# Substitutions in a nanobody designed against a Pseudomonas DUF2384 protein

Target, a DUF2384 domain-containing protein from Pseudomonas: MDAVDLPRMSVPALMEYLRAADGVSVSLERYLQVFAMHPETLAARAGVTCRELSHTPESAPVQAFIRDALRVVLMLAESGSSLDRVIFCFRNEPLPAFDYRTAEELVSAGKTDHVLQFIESWLAGAQG

Starting nanobody, numbered sequentially along the chain: QVQLQESGGGVVGPGGSLRLACAFSGRTSFIAEMAWFRQTPGEERDFVAAIRIYNGRTSYGDFVEGRFTITRDNAKNTVNLQMNFLKPEDTADYYCAAKDYVDFGDDFDYWGQGTQVTVSS

Here is the predicted structure of the unmutated complex.
Amino acid sequence: MDAVDLPRMSVPALMEYLRAADGVSVSLERYLQVFAMHPETLAARAGVTCRELSHTPESAPVQAFIRDALRVVLMLAESGSSLDRVIFCFRNEPLPAFDYRTAEELVSAGKTDHVLQFIESWLAGAQG
Amino acid sequence: QVQLQESGGGVVGPGGSLRLACAFSGRTSFIAEMAWFRQTPGEERDFVAAIRIYNGRTSYGDFVEGRFTITRDNAKNTVNLQMNFLKPEDTADYYCAAKDYVDFGDDFDYWGQGTQVTVSS
Repeated sequence: MDAVDLPRMSVPALMEYLRAADGVSVSLERYLQVFAMHPETLAARAGVTCRELSHTPESAPVQAFIRDALRVVLMLAESGSSLDRVIFCFRNEPLPAFDYRTAEELVSAGKTDHVLQFIESWLAGAQG
Repeated sequence: QVQLQESGGGVVGPGGSLRLACAFSGRTSFIAEMAWFRQTPGEERDFVAAIRIYNGRTSYGDFVEGRFTITRDNAKNTVNLQMNFLKPEDTADYYCAAKDYVDFGDDFDYWGQGTQVTVSS
């Protein structure tokens, strides 16, 4: 698998890289690579078994989690931070306002709109 | 949640010009592409024009034949459709649409309410 240069990659380039061969879904393999994520972790986040994940990566629960994760990442990238830093924060930064859960955990729990609202407020303050 | 609002429709004679505008607001960071469609009652929507937000690349329906131009104004969060040399068959409701960046399908995710264009003698 070729290495992806996240620190220098644009949002449009990332999204094109993530497009699956069917042209309509997000590629599981490329998502796992970009997010440095084990398949079993993604299966847990999407609420499916590892077998379901491997056989039907285009299924609604898998794609819904991935698309929401990408929405949060895209909004975080409006800060001007590079994609590698944004993805690292998405996966690892504990959020005190949300009982120290990460944005990834909140997306998994169906709280994507809450996370997006939090980021919108943070960006509005940062932009001045 | 993206909100789209069209304006600029109206009545014009054959050969005339109109400029439609689509104001967009809300979570606009998710928008990869904006487009105009048109529809007459009882018919399917026809693709008019589209513009990709990041690189400005445009595309047009075949019936446009160089008469319409889609542009984007980042400062005003608007997408405009300049329509020249209008013909009676251009009479329709014109809809602005937006496509979410993470939905790779052909369908557009957000739609405006529409603005009527009438070309009459």

All structures and binding outcomes here were predicted computationally, and none was measured.

## The CDR loops against the target's helices

The first mutant changed the binder's Tyr101 to Phe and Val102 to Ser, both in CDR3, and ranked far lower than the starting design, which remained the template. Tyr101 had rested against target Val11, Pro12, Met15 and Leu74. Val102 had sat among target Met15, Arg67, Leu70 and Arg71, with a backbone hydrogen bond to Arg67. The mutant could not be placed reliably on the target. Polar serine may have suited this largely nonpolar site poorly, although the substitutions were not separated.

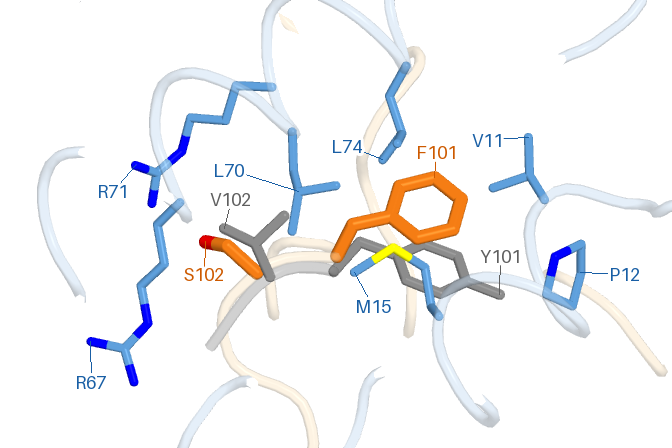
Tyr101 to Phe and Val102 to Ser, overlaid on the template's pose, with old side chains gray, new ones orange and target residues, including Met15, Arg67 and Leu74, blue. The close-ups each come from a single predicted structure, whose polar contacts are dashed; the text goes by what most predictions agree on, which may be fewer bonds.

Changing Ser29 to Ala and Phe30 to Leu in CDR1 gave a mutant that ranked higher and became the template. Ala29 still touched target Glu78, without serine's hydrogen bond. Leu30 kept the contacts with target Arg71 and Met75 and reached Leu74 instead of Leu116, while binder Phe104 lost contact with target Leu18. Leucine may have fitted the helix better than a rigid ring, but either substitution could have supplied the gain.

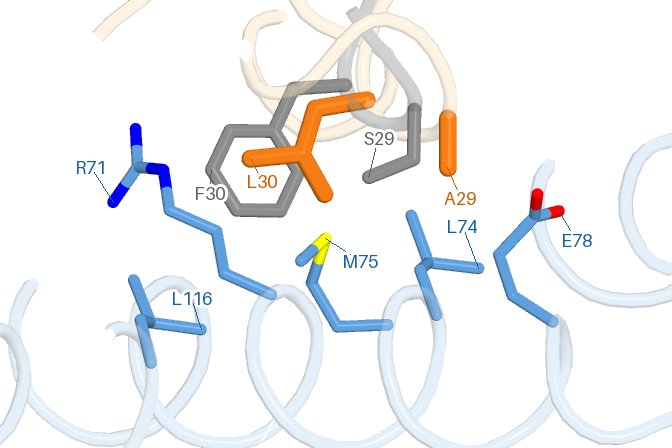
Ser29 to Ala and Phe30 to Leu beside target Arg71, Leu74, Met75, Glu78 and Leu116.

With Tyr54 to Phe in CDR2 and Val102 to Leu, the binder ranked far lower. Tyr54 had touched target Pro12, and Val102 had filled the site between target Met15 and Arg71, but the mutant had no dependable binding mode. Both changes were conservative, so one possibility was that leucine was too long for the space valine occupied.

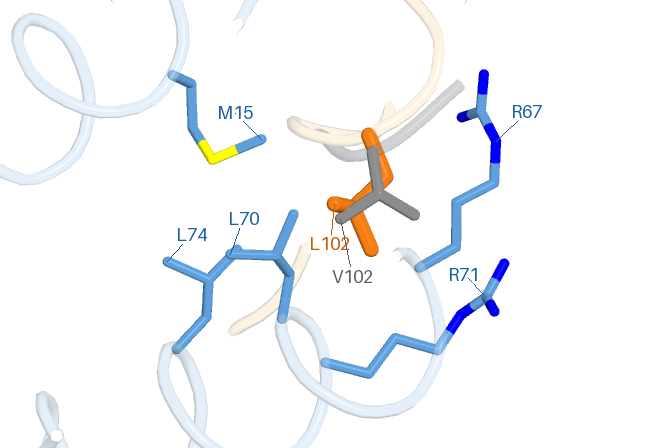
Val102 to Leu among target Met15, Arg67, Leu70, Arg71 and Leu74.

A single CDR3 substitution, Phe104 to His, also ranked far below the template. The phenyl ring had lain against target Met15 and loop residues Arg19, Val24, Ser25 and Val26. With histidine, the binder's position became uncertain, suggesting that a smaller, more polar ring could not maintain this broad contact.

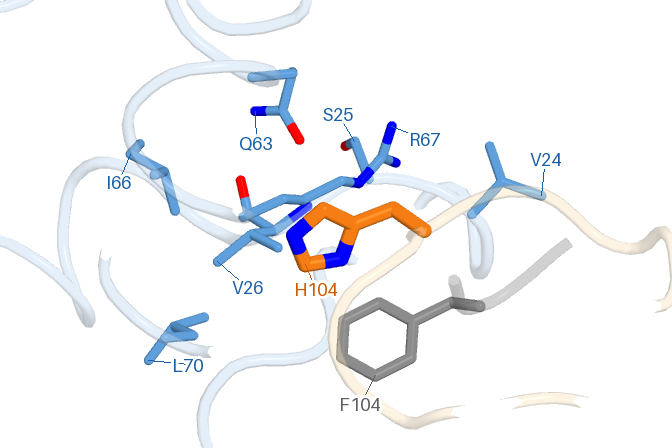
Phe104 to His, overlaid on the template's pose, near target Val24, Ser25, Val26 and Leu70.

## CDR1 and CDR3 around target Met75 and Met15

Arg27 to Ser in CDR1, combined with Tyr101 to Glu, ranked lower. Arg27 had formed salt bridges with target Asp113 and Glu120 and lain along Met75 and Leu116. Ser27 retained Met75 and made a backbone hydrogen bond to Glu120, while Glu101 touched only target Leu74. The lost charge pairing, the reduced nonpolar contact, or both probably accounted for the decline.

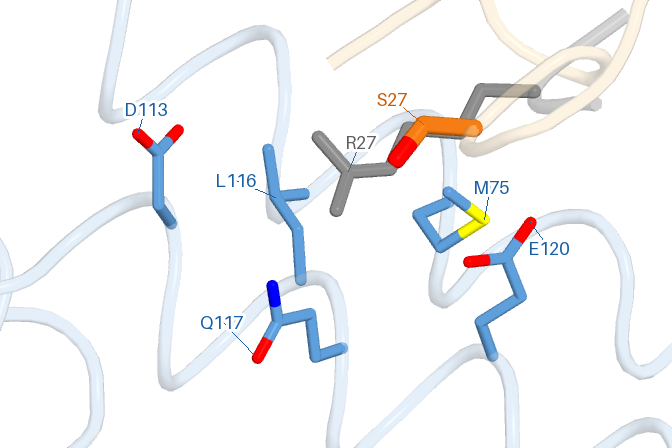
Arg27 to Ser with target Met75, Asp113, Leu116, Gln117 and Glu120.

The binder carrying Leu30 to Gly and Tyr101 to Leu ranked about level with the template, which was retained. Gly30 only grazed the target, Leu101 met target Leu74, Met75 and Glu78, and the binder shifted. Its Arg27 stopped packing against target Met75, Leu116 and Glu120. New contacts may have compensated: binder Ala29 reached target Leu116, binder Tyr54 reached Met75, and binder Arg52 formed a salt bridge with Glu78.

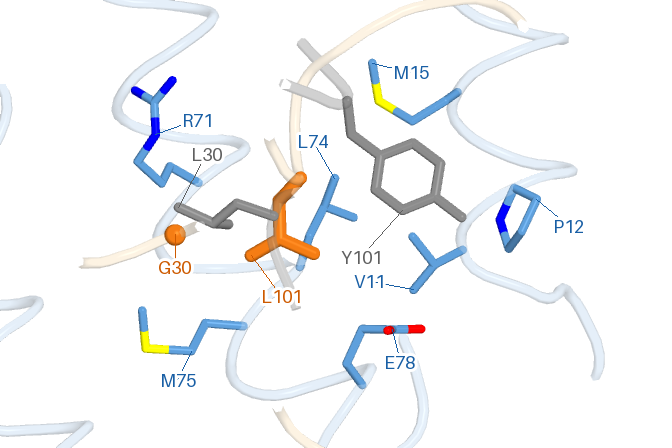
Leu30 to Gly and Tyr101 to Leu near target Met15, Leu74, Met75 and Glu78.

Substituting Val102 to Phe and Phe104 to Tyr in CDR3 sent the ranking far lower. The original side chains had both touched target Met15, with Val102 against the Arg67 helix and Phe104 against the Val24 loop. No reliable complex was predicted for the mutant. Extra bulk at 102 or a hydroxyl at 104 may have been hard to accommodate.

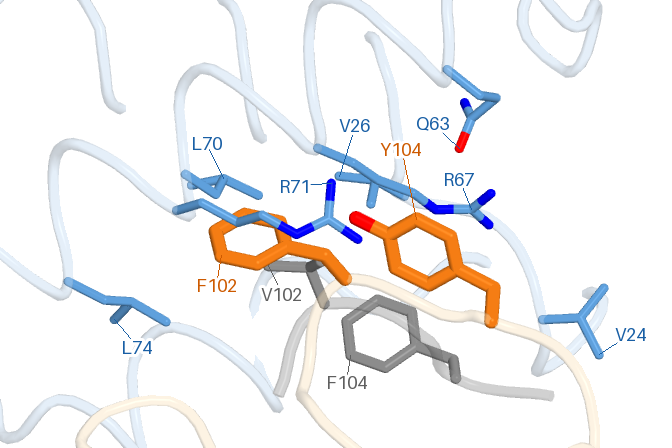
Val102 to Phe and Phe104 to Tyr, overlaid on the template's pose, with target Val24, Val26, Arg67 and Leu70.

## The CDR2 periphery

Asn55 to Asp in CDR2 ranked higher and was carried forward in the template alongside Ala29 and Leu30. Neither asparagine nor aspartate made a persistent contact with the target. The gain belonged to this one substitution, which added a negative charge, but the contacts did not explain it.

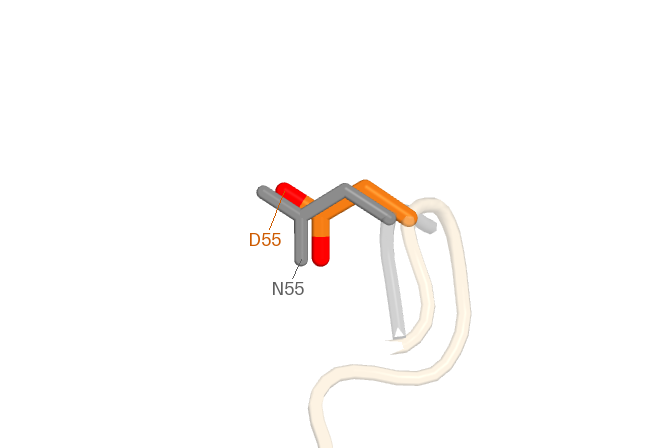
Asn55 to Asp, with no target residue near enough to be drawn.

## The surface around target Arg71 and Leu74

A CDR3 mutant with Asp100 to Trp and Tyr101 to Phe ranked far lower than the new template. Asp100 had formed a salt bridge with target Arg71, and Tyr101 had covered target Val11, Met15 and Leu74. The mutant's placement was uncertain. Bulky, neutral tryptophan could not preserve the charge pair, although losing the tyrosine hydroxyl may also have mattered.

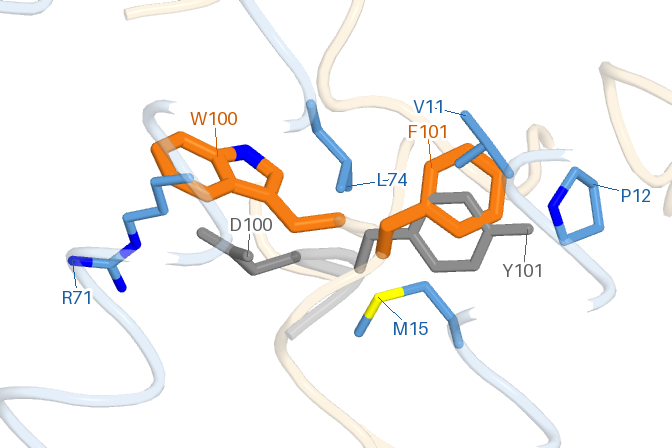
Asp100 to Trp and Tyr101 to Phe beside target Val11, Met15, Arg71 and Leu74.

Pairing Asp100 to Trp with Val102 to Asp likewise ranked the binder far lower, and no trustworthy complex emerged. The pair removed the acid that had engaged target Arg71 and introduced one where valine had touched target Met15 and Leu70. Burying a carboxylate is generally costly, so both substitutions were plausible causes.

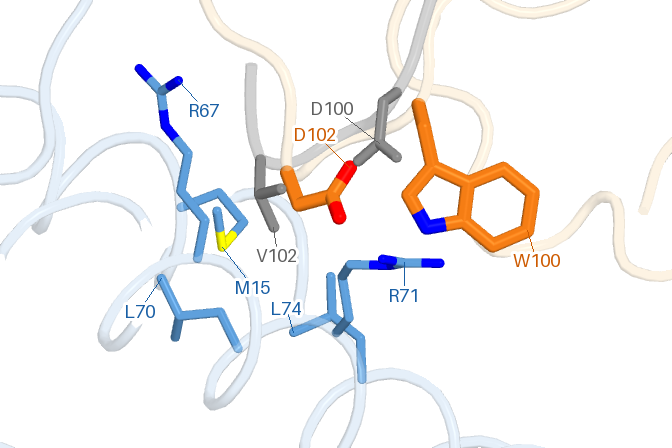
Asp100 to Trp and Val102 to Asp with target Met15, Arg67, Leu70 and Arg71.

Leu30 to Met in CDR1, together with Tyr101 to Phe, ranked far lower. Met30 kept target Arg71 and Met75 but exchanged Leu74 for Leu116. Phe101 touched target Val11, Pro12 and Leu74, and both it and binder Val102 lost Met15. Looser packing on Met15 may have contributed, though these modest changes did not fully explain so large a drop.

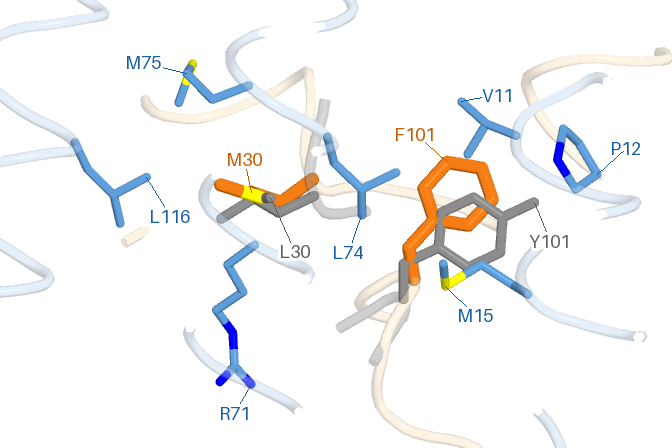
Leu30 to Met and Tyr101 to Phe near target Met15, Leu74, Met75 and Leu116.

The ranking was also far lower for Leu30 to Asn with Asp103 to Thr in CDR3. Asn30 hydrogen-bonded to the backbone of target Arg71 but gave up leucine's packing against Arg71, Leu74 and Met75. Binder position 103 had no lasting contact before or after. Because glycine had been tolerated at 30 in a shifted complex, lost packing alone was an incomplete explanation, and asparagine's polarity or an effect of Thr103 on loop shape may have contributed.

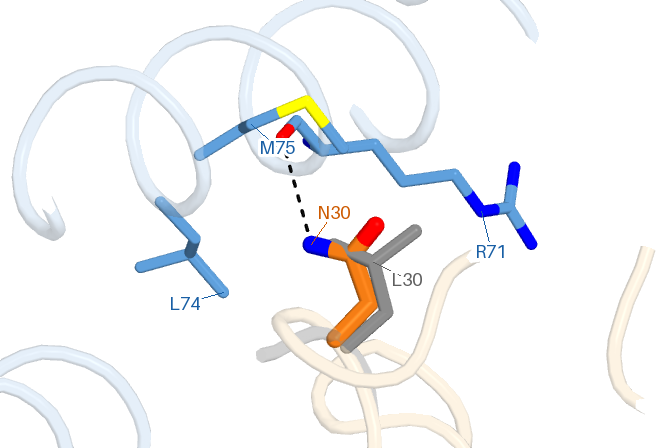
Leu30 to Asn against target Arg71, Leu74 and Met75.

## Contacts with target Pro12 and Arg71

Tyr54 to Gln in CDR2 plus Val102 to Ala ranked far below the template. Gln54 preserved the contact with target Pro12. Ala102 kept the backbone hydrogen bond to target Arg67 and still touched Arg67 and Arg71, but no longer reached Met15 or Leu70. An underfilled nonpolar site was the likelier cause, although the alanine was not tested alone.

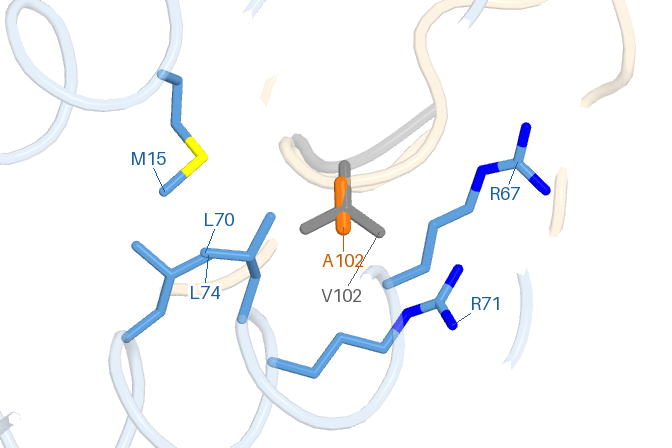
Val102 to Ala among target Met15, Arg67, Leu70, Arg71 and Leu74.

With Tyr54 to Ser and Asp100 to Glu, the binder ranked far higher, and both substitutions entered the template. Ser54 still touched target Pro12, and Glu100 kept the salt bridge to target Arg71, so the contacts offered no clear explanation. The longer acid may have reached the arginine more comfortably, or the small serine may have eased crowding near the proline.

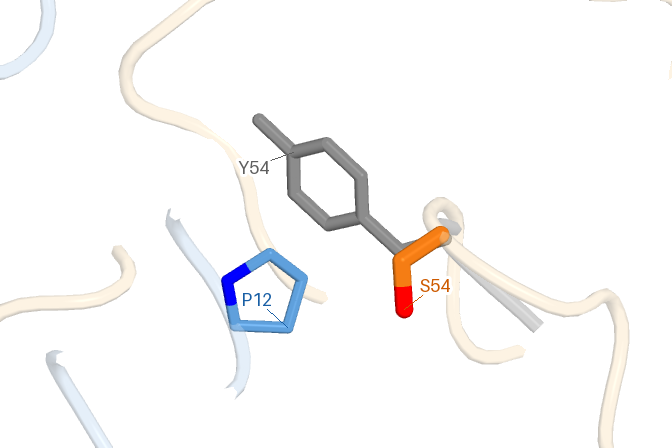
Tyr54 to Ser beside target Pro12.

## CDR1 at target Asp113 and Glu120

On its own, Arg27 to Thr in CDR1 ranked lower and was not kept. Thr27 touched only target Met75, losing Leu116 and the salt bridges to Asp113 and Glu120, while binder Ala29 gained a contact with Met75. Like the earlier serine mutant, this suggested that a short, neutral side chain could not replace arginine's reach and charge.

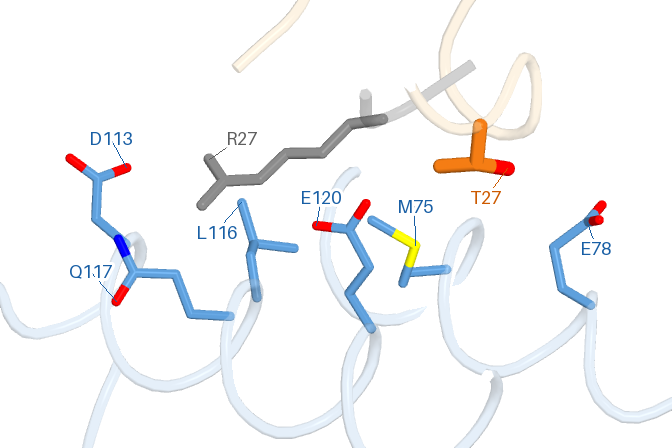
Arg27 to Thr with target Met75, Asp113, Leu116 and Glu120.

## The complete interface

The best design carried Ser29 to Ala, Phe30 to Leu, Tyr54 to Ser, Asn55 to Asp and Asp100 to Glu. It ranked far higher than the starting nanobody, and its interface was predicted with confidence.

Final sequence: QVQLQESGGGVVGPGGSLRLACAFSGRTALIAEMAWFRQTPGEERDFVAAIRISDGRTSYGDFVEGRFTITRDNAKNTVNLQMNFLKPEDTADYYCAAKEYVDFGDDFDYWGQGTQVTVSS

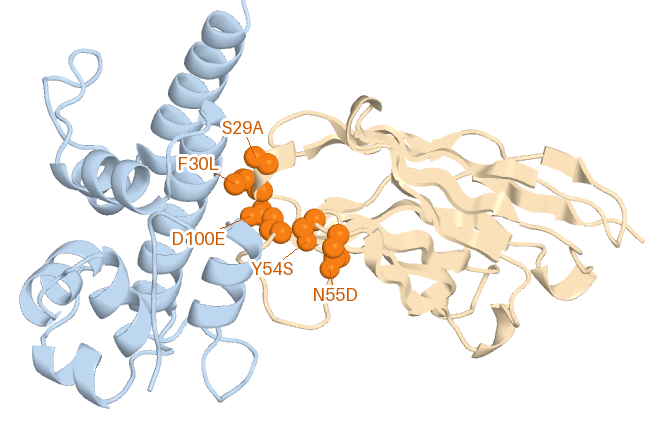
The whole final complex, with the target pale blue, the binder pale orange and side chains that differ from the start as orange spheres.

The predictions favored a binder whose CDR3 covered the nonpolar surface around target Met15, with Tyr101 against Val11, Pro12 and Leu74, a compact Val102 beside Arg67 and Arg71, and Phe104 against the Val24 loop. Charge pairs supported this core, linking binder Arg27 to target Asp113 and Glu120, and an acid at binder position 100 to target Arg71. Within the binder, Ala29 with Leu30 and Ser54 with Glu100 were favored as pairs, and Asp55 helped without a steady contact.

The predictions disfavored short, neutral residues at binder position 27 and histidine at 104. Every mutant that replaced Val102, or carried Trp100, Phe101, Tyr104, Met30 or Asn30, ranked far lower, although each of these came with a second substitution. Overall, the predictions favored preserving the size and chemistry of the CDR3 core, keeping the salt bridges, and refining the positions around them.